The target is a HIRAN domain protein from Selenomonas: MQLTKGMPSALVGAWGGDTLPPAPFAQEIYLTHFPIAGAYYVEGWGDLVKDMRAGDMLNLLREPENEHDTYAIKVVDAAQKKLGYMPRRMNHIPARLMDAGKLLYVKITQVDADDLVMELDLFLRE

The starting design is an 82-residue minibinder: GKEELKEAIKEFIEEMKKAKKKGDIEDFYDAALLAIVKLYSKGFNEDYIRKIQKLAHDVLETGDKEIMSEIIEFLEKILKKL

Predicted complex (target, then binder):
Amino acid sequence: MQLTKGMPSALVGAWGGDTLPPAPFAQEIYLTHFPIAGAYYVEGWGDLVKDMRAGDMLNLLREPENEHDTYAIKVVDAAQKKLGYMPRRMNHIPARLMDAGKLLYVKITQVDADDLVMELDLFLRE
Amino acid sequence: GKEELKEAIKEFIEEMKKAKKKGDIEDFYDAALLAIVKLYSKGFNEDYIRKIQKLAHDVLETGDKEIMSEIIEFLEKILKKL
């Protein structure tokens, strides 16, 4: 029997933890979850998101020139087209982190092109 | 170091208490997010951070002052063990 060939890695490493070094920096930190805001006002939104799936990453862009919300954060696709915003009630700390040079991005947890729904997890890369 | 973390957590707790007293859900949520970032940057246990994240989201959804108190008490316990 060829145990070393088919042996689970956990068994080989005696996965008691001392064979794995601590993770280095540059970790992905989950901050919060939010529904996209303002999808209704984006013309052709369904077509923009039709090929998007849970797990897909999307970029964030600050919109400090927004006269109605100086903390505005746009959620954008790969072509930088606006899909909507992070909700105003939730954007203060994320906006300040971005303005301080921190990298923030989102991952889709649910999207429904017909119902104009997109649920997002917010991450900080340290 | 450790003293810097203690002082930061004390500050966040005081901000949360002020926000809870005023019923200011957004200020409470902001303080909770800052606490999450600070604890994470210091390598704090992820399970504790996830608990704060979930409770903070619940506060944002409900405005429930009992949940606000739960977060404050949890942070106070963490502070005592530092």

The site combines a target strand carrying I29, Y30, T32 and H33, a loop with R89 and M90, and a helix with H92 and I93. The binder meets it with its second and third helices. All structures and outcomes here are computed, and none has been confirmed by experiment. Each candidate is made from the running best and compared with it.

Q: What does D30M, in the binder's second helix, do to the starting design?

A: It is predicted to be strongly deleterious. Binder D30 hydrogen-bonds to target H92 and rests against I93, whereas the methionine variant cannot be placed with confidence. Losing a polar partner for the histidine is a likely cause.

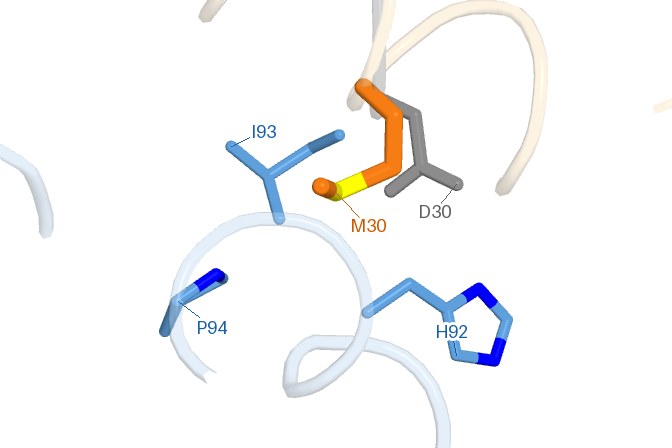
D30M laid onto the earlier pose, with the old side chain gray, the new one orange and target H92, I93 and P94 blue. Here and below, any dashes link polar atoms that lie close in one sampled model; the text follows the consensus of the predictions, so the two can differ.

Q: How does Q53L, in the third helix, fare?

A: It is expected to hurt badly. The glutamine lies against target Y30 and hydrogen-bonds to its backbone. Leucine has similar bulk but no polar group for that bond, which may be why no reliable pose emerges.

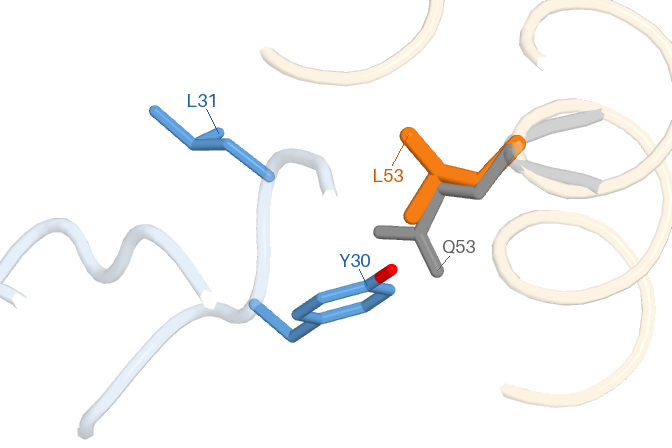
Q53L laid onto the earlier pose, beside target Y30 and L31.

Q: What happens when L34Y puts an aromatic ring on the second helix?

A: This candidate underperforms in silico. Binder L34 packs against target I93, but the tyrosine only grazes it. A branched aliphatic side chain seems to fit there better than a larger, flat ring.

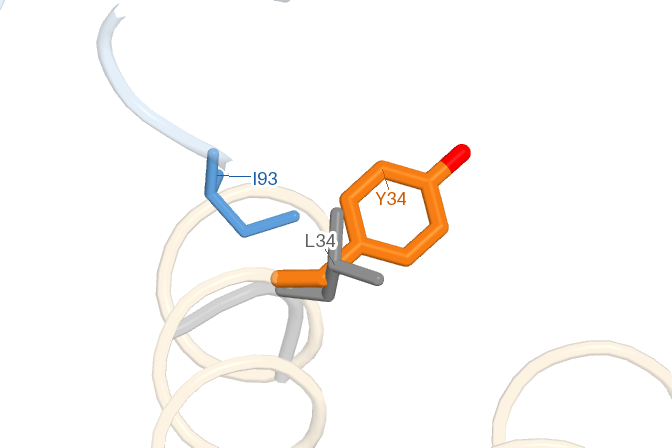
L34Y next to target I93.

Q: What about a small, branched residue at binder position 53, with Q53V?

A: This is expected to be a much weaker binder. Valine touches target Y30 and L31, but the backbone hydrogen bond is gone and the binder shifts. Nonpolar contact apparently cannot replace that bond.

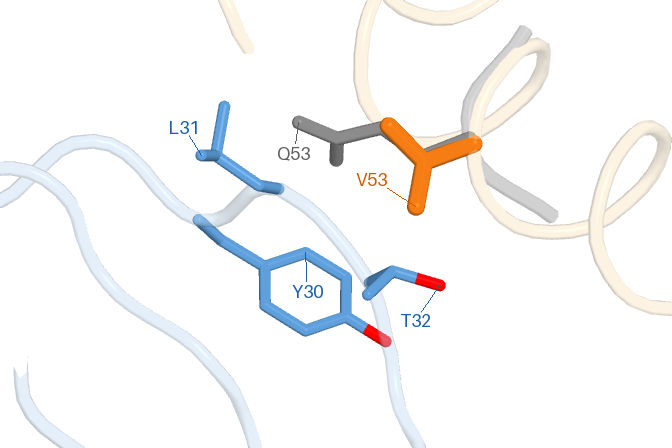
Q53V with target Y30, L31 and T32, the old binder laid onto the new pose.

Q: Does trimming a second-helix side chain with E26A matter?

A: It is expected to hurt. Binder E26 lies against target R89, while alanine makes no lasting contact with the target. The loss probably reflects shorter reach, and perhaps the missing negative charge beside the arginine.

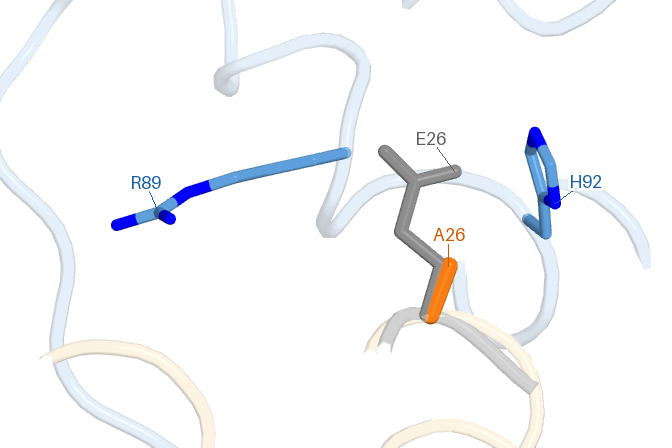
E26A near target R89 and H92.

Q: What comes of exchanging one ring for another with H57Y, in the third helix?

A: The candidate outperforms the starting design in silico and becomes the running best. Histidine contacts target H33; tyrosine keeps that contact and also reaches M90. The longer aromatic side chain plausibly helps by spanning the target's strand and loop.

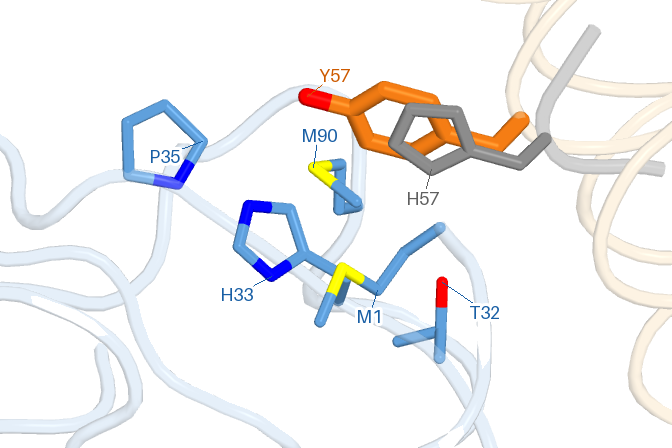
H57Y among target T32, H33, P35 and M90.

Q: How does Y40W, a larger ring on the second helix, compare?

A: It is predicted to be neutral and is not kept. In the running best, binder Y40 rests on target I29. Tryptophan adds target Q27, E28, L124 and E126, and binder V37 gains target L124, but binder Y57 loses target M90. The gains and the loss may cancel.

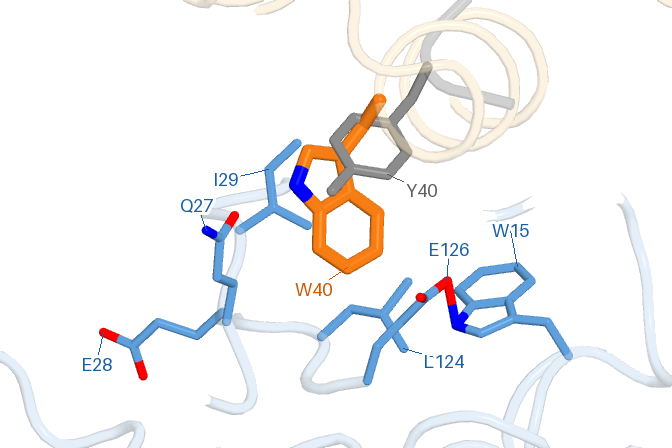
Y40W with target Q27, E28, I29, L124 and E126.

Q: And tryptophan on the third helix, with E61W?

A: Little change is expected, so the running best stands. Binder E61 has no consistent target contact. Tryptophan reaches target P35, but the binder also moves, and the new contact brings no clear net benefit.

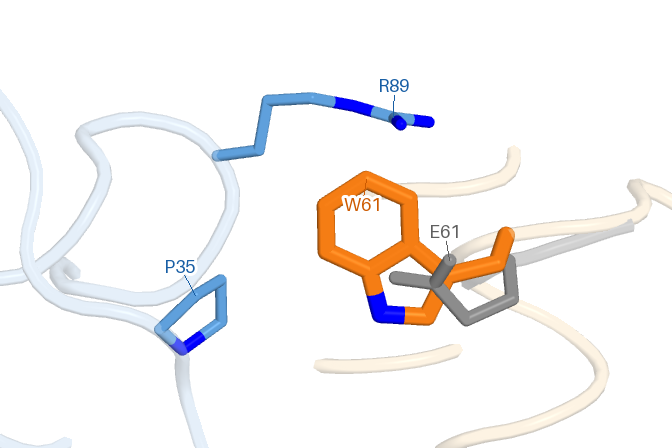
E61W beside target P35 and R89.

Q: What does a short polar side chain do in Q53T?

A: It is predicted to be deleterious. Threonine keeps the bond to the backbone of target Y30 and adds contact with L31. Binder Y40 also gains a bond to the backbone of target Q27 and contact with E126, while binder I49 meets target I29. These contacts do not explain the decline.

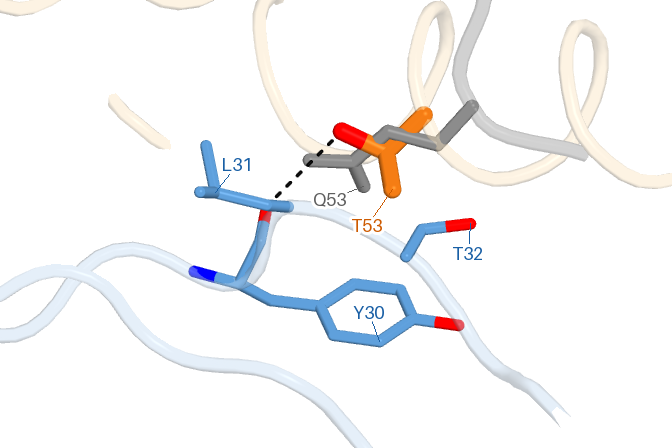
Q53T against target Y30, L31 and T32.

Q: Q53E keeps glutamine's shape and adds a charge. What follows?

A: It underperforms severely in silico, with no dependable pose. Glutamine's amide can donate a hydrogen bond to the backbone of target Y30, whereas a carboxylate can only accept one. This suggests that the position needs a donor, and burying a charge may add to the cost.

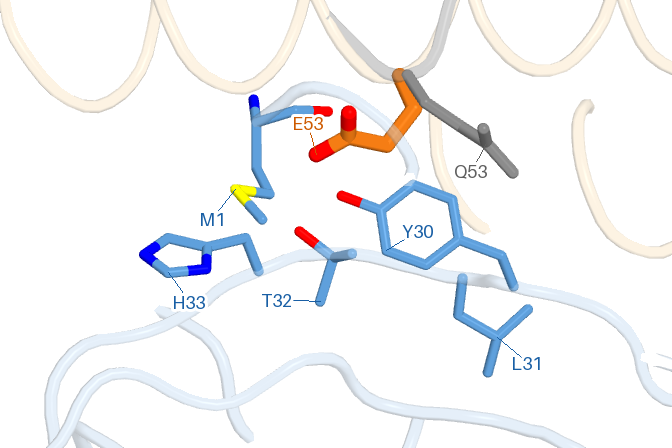
Q53E laid onto the earlier pose, near target Y30, L31, T32 and H33.

Q: What is the effect of shortening a third-helix side chain with L60V?

A: It is expected to help, and it joins H57Y in the running best. Both residues contact target R89 and M90, though the pose changes and the backbone hydrogen bond to R89 is not seen in this candidate. The smaller valine may let the helix settle more favorably, but the contacts alone do not show why.

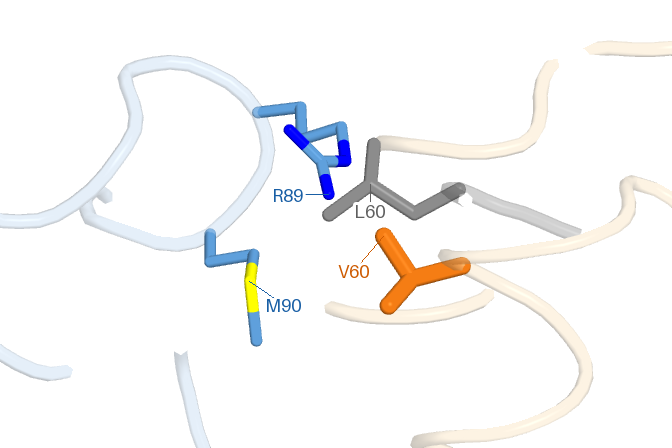
L60V beside target R89 and M90.

Q: How does Y57S, with a hydroxyl on a much smaller side chain, turn out?

A: A far weaker binder is expected. Serine gives up the tyrosine's contacts with target H33 and M90, scarcely reaches T32, and the binder repositions. This supports the idea that binder position 57 needs the ring's bulk and reach.

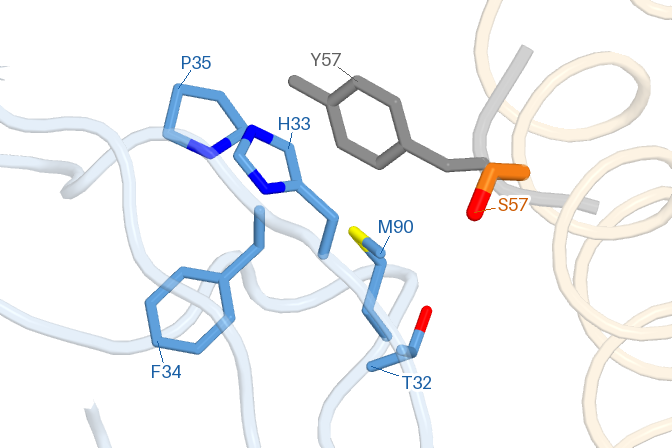
Y57S with target T32, H33, F34, P35 and M90.

Q: What does methionine do at binder position 61, in E61M?

A: It is predicted to be beneficial and is carried forward. Where glutamate makes no steady contact, methionine brushes target P35 and R89. Such light contact explains little, though a flexible, uncharged chain may fit here more easily than the rigid tryptophan.

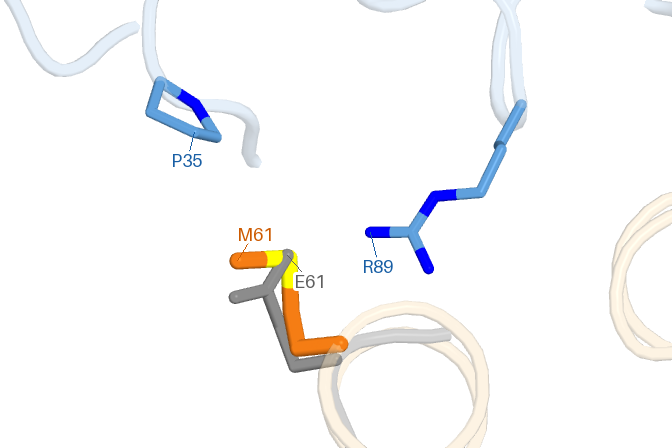
E61M near target P35 and R89.

Q: What happens when Y40F removes a hydroxyl from the second helix?

A: The substitution is predicted to be neutral, and the running best is unchanged. Phenylalanine sits on target I29 just as tyrosine does, so the hydroxyl appears dispensable.

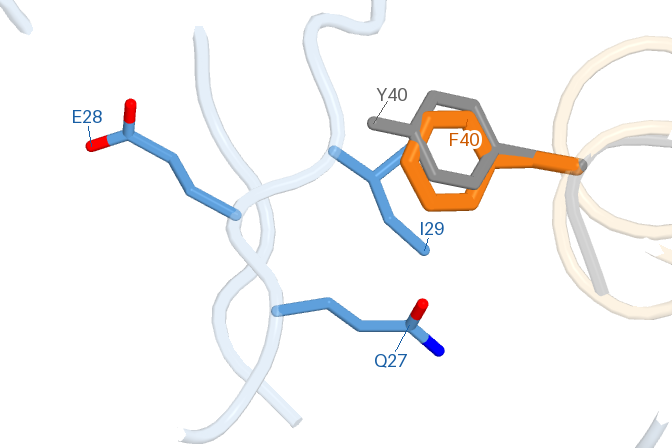
Y40F with target Q27, E28 and I29, the old binder laid onto the new pose.

Q: How does V37I+Y40F+F44L, spanning the second helix and the following loop, perform?

A: It outperforms the running best in silico and replaces it. Binder V37 hardly reaches target L31, whereas isoleucine nestles against L31, L97 and L124. Binder F40 now meets target L3 and Q27 as well as I29. Binder position 44 has no steady contact before or after, and binder D30 loses some packing against target H92. Filling the leucine patch is a plausible explanation, since Y40F alone is neutral, but no candidate separates V37I from its companions.

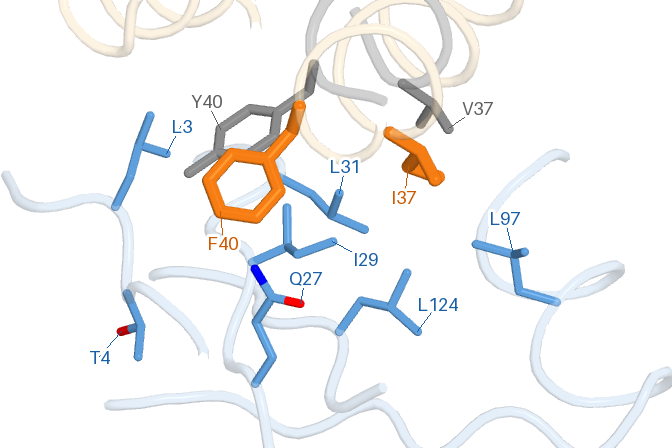
V37I and Y40F among target L3, Q27, I29, L31, L97 and L124.

Q: What about E26I+Y29F+Q53R, which alters both interface helices?

A: It performs about the same in silico and is not adopted. Binder I26 keeps glutamate's contacts with target R89 and H92. Binder F29 loses tyrosine's hydrogen bond to target T32 but still lies against T32 and M90. Binder R53 preserves the bond to the backbone of target Y30 and adds L31 and T32, while binder L33 also gains target L31. Each substitution may be tolerated, or their effects may offset one another.

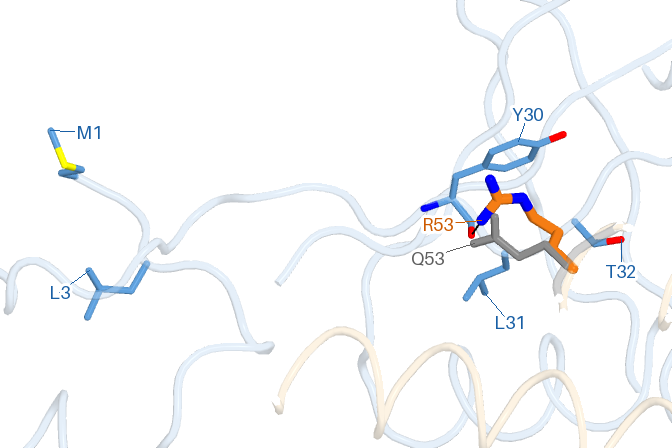
Q53R from the combined candidate, with target Y30, L31 and T32.

Q: What results from Y29I, a branched side chain in place of a second-helix ring?

A: It is expected to hurt greatly. Binder Y29 bonds to target T32 and covers T32 and M90, but the isoleucine variant finds no trustworthy placement. Since phenylalanine is accommodated in the preceding combination, the ring probably matters more than the hydroxyl.

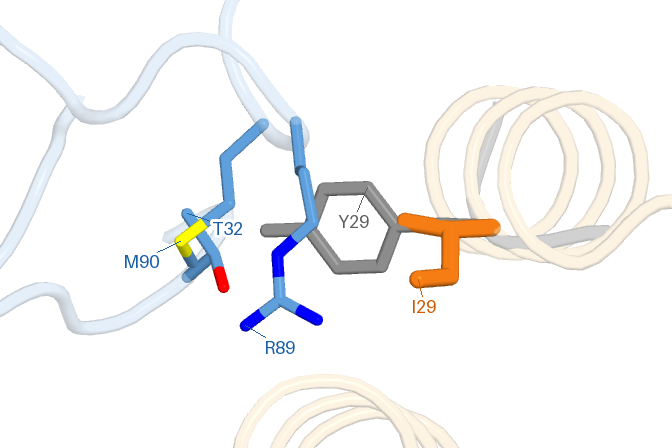
Y29I laid onto the earlier pose, near target T32, R89 and M90.

Q: What does Q53R do on its own?

A: It is predicted to be neutral, so glutamine stays. Arginine retains the bond to the backbone of target Y30, and its extra contacts with L31 and T32 bring no evident gain. Like glutamine it is a long hydrogen-bond donor, which may distinguish both from the short threonine and from leucine, valine and glutamate.

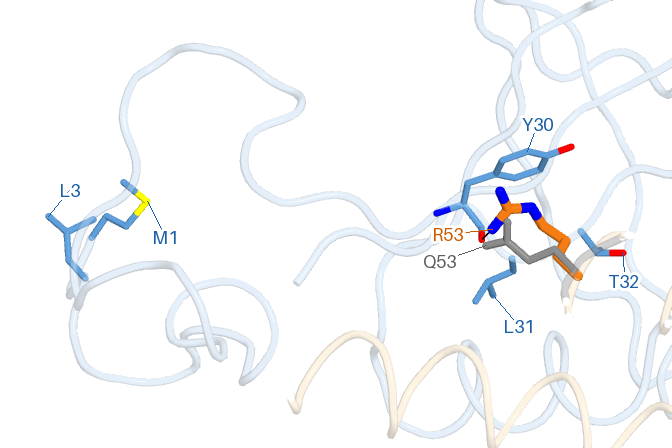
Q53R alone, beside target Y30, L31 and T32.

The best design overall carries V37I+Y40F+F44L+H57Y+L60V+E61M. It has a confidently modelled interface and is expected to be a much stronger binder than the start.

Its sequence is: GKEELKEAIKEFIEEMKKAKKKGDIEDFYDAALLAIIKLFSKGLNEDYIRKIQKLAYDVVMTGDKEIMSEIIEFLEKILKKL

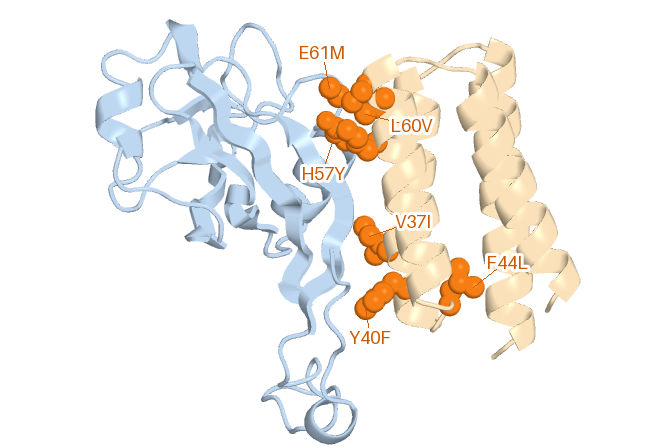
The final complex, with the target pale blue, the binder pale orange and the side chains that differ from the start as orange spheres.

For this target, the predictions favor specific polar anchors surrounded by well-fitted nonpolar side chains. Binder position 53 does best with a long donor, glutamine or arginine, for the backbone of target Y30, and binder D30 supplies a partner for target H92. Aromatic rings are favored at binder position 29, over target T32 and M90, and at position 57, where tyrosine spans target H33 and M90. Binder position 26 appears to need enough length to reach target R89.

Around these, binder L33 and L34 cover target I93, and binder I37, introduced as part of a combination, meets the patch of target L31, L97 and L124. Binder position 40 accepts any of the three rings tried against target I29. Valine is preferred to leucine at binder position 60, beside the target's loop, and methionine is favored at 61, near target P35.

The predictions argue against nonpolar replacements for the polar anchors, an acidic or short residue at binder position 53, removing the rings at 29 or 57, alanine at 26 and tyrosine at 34. They also give no reward for bulk alone: tryptophan at 40 or 61 touches more of the target without improving the design.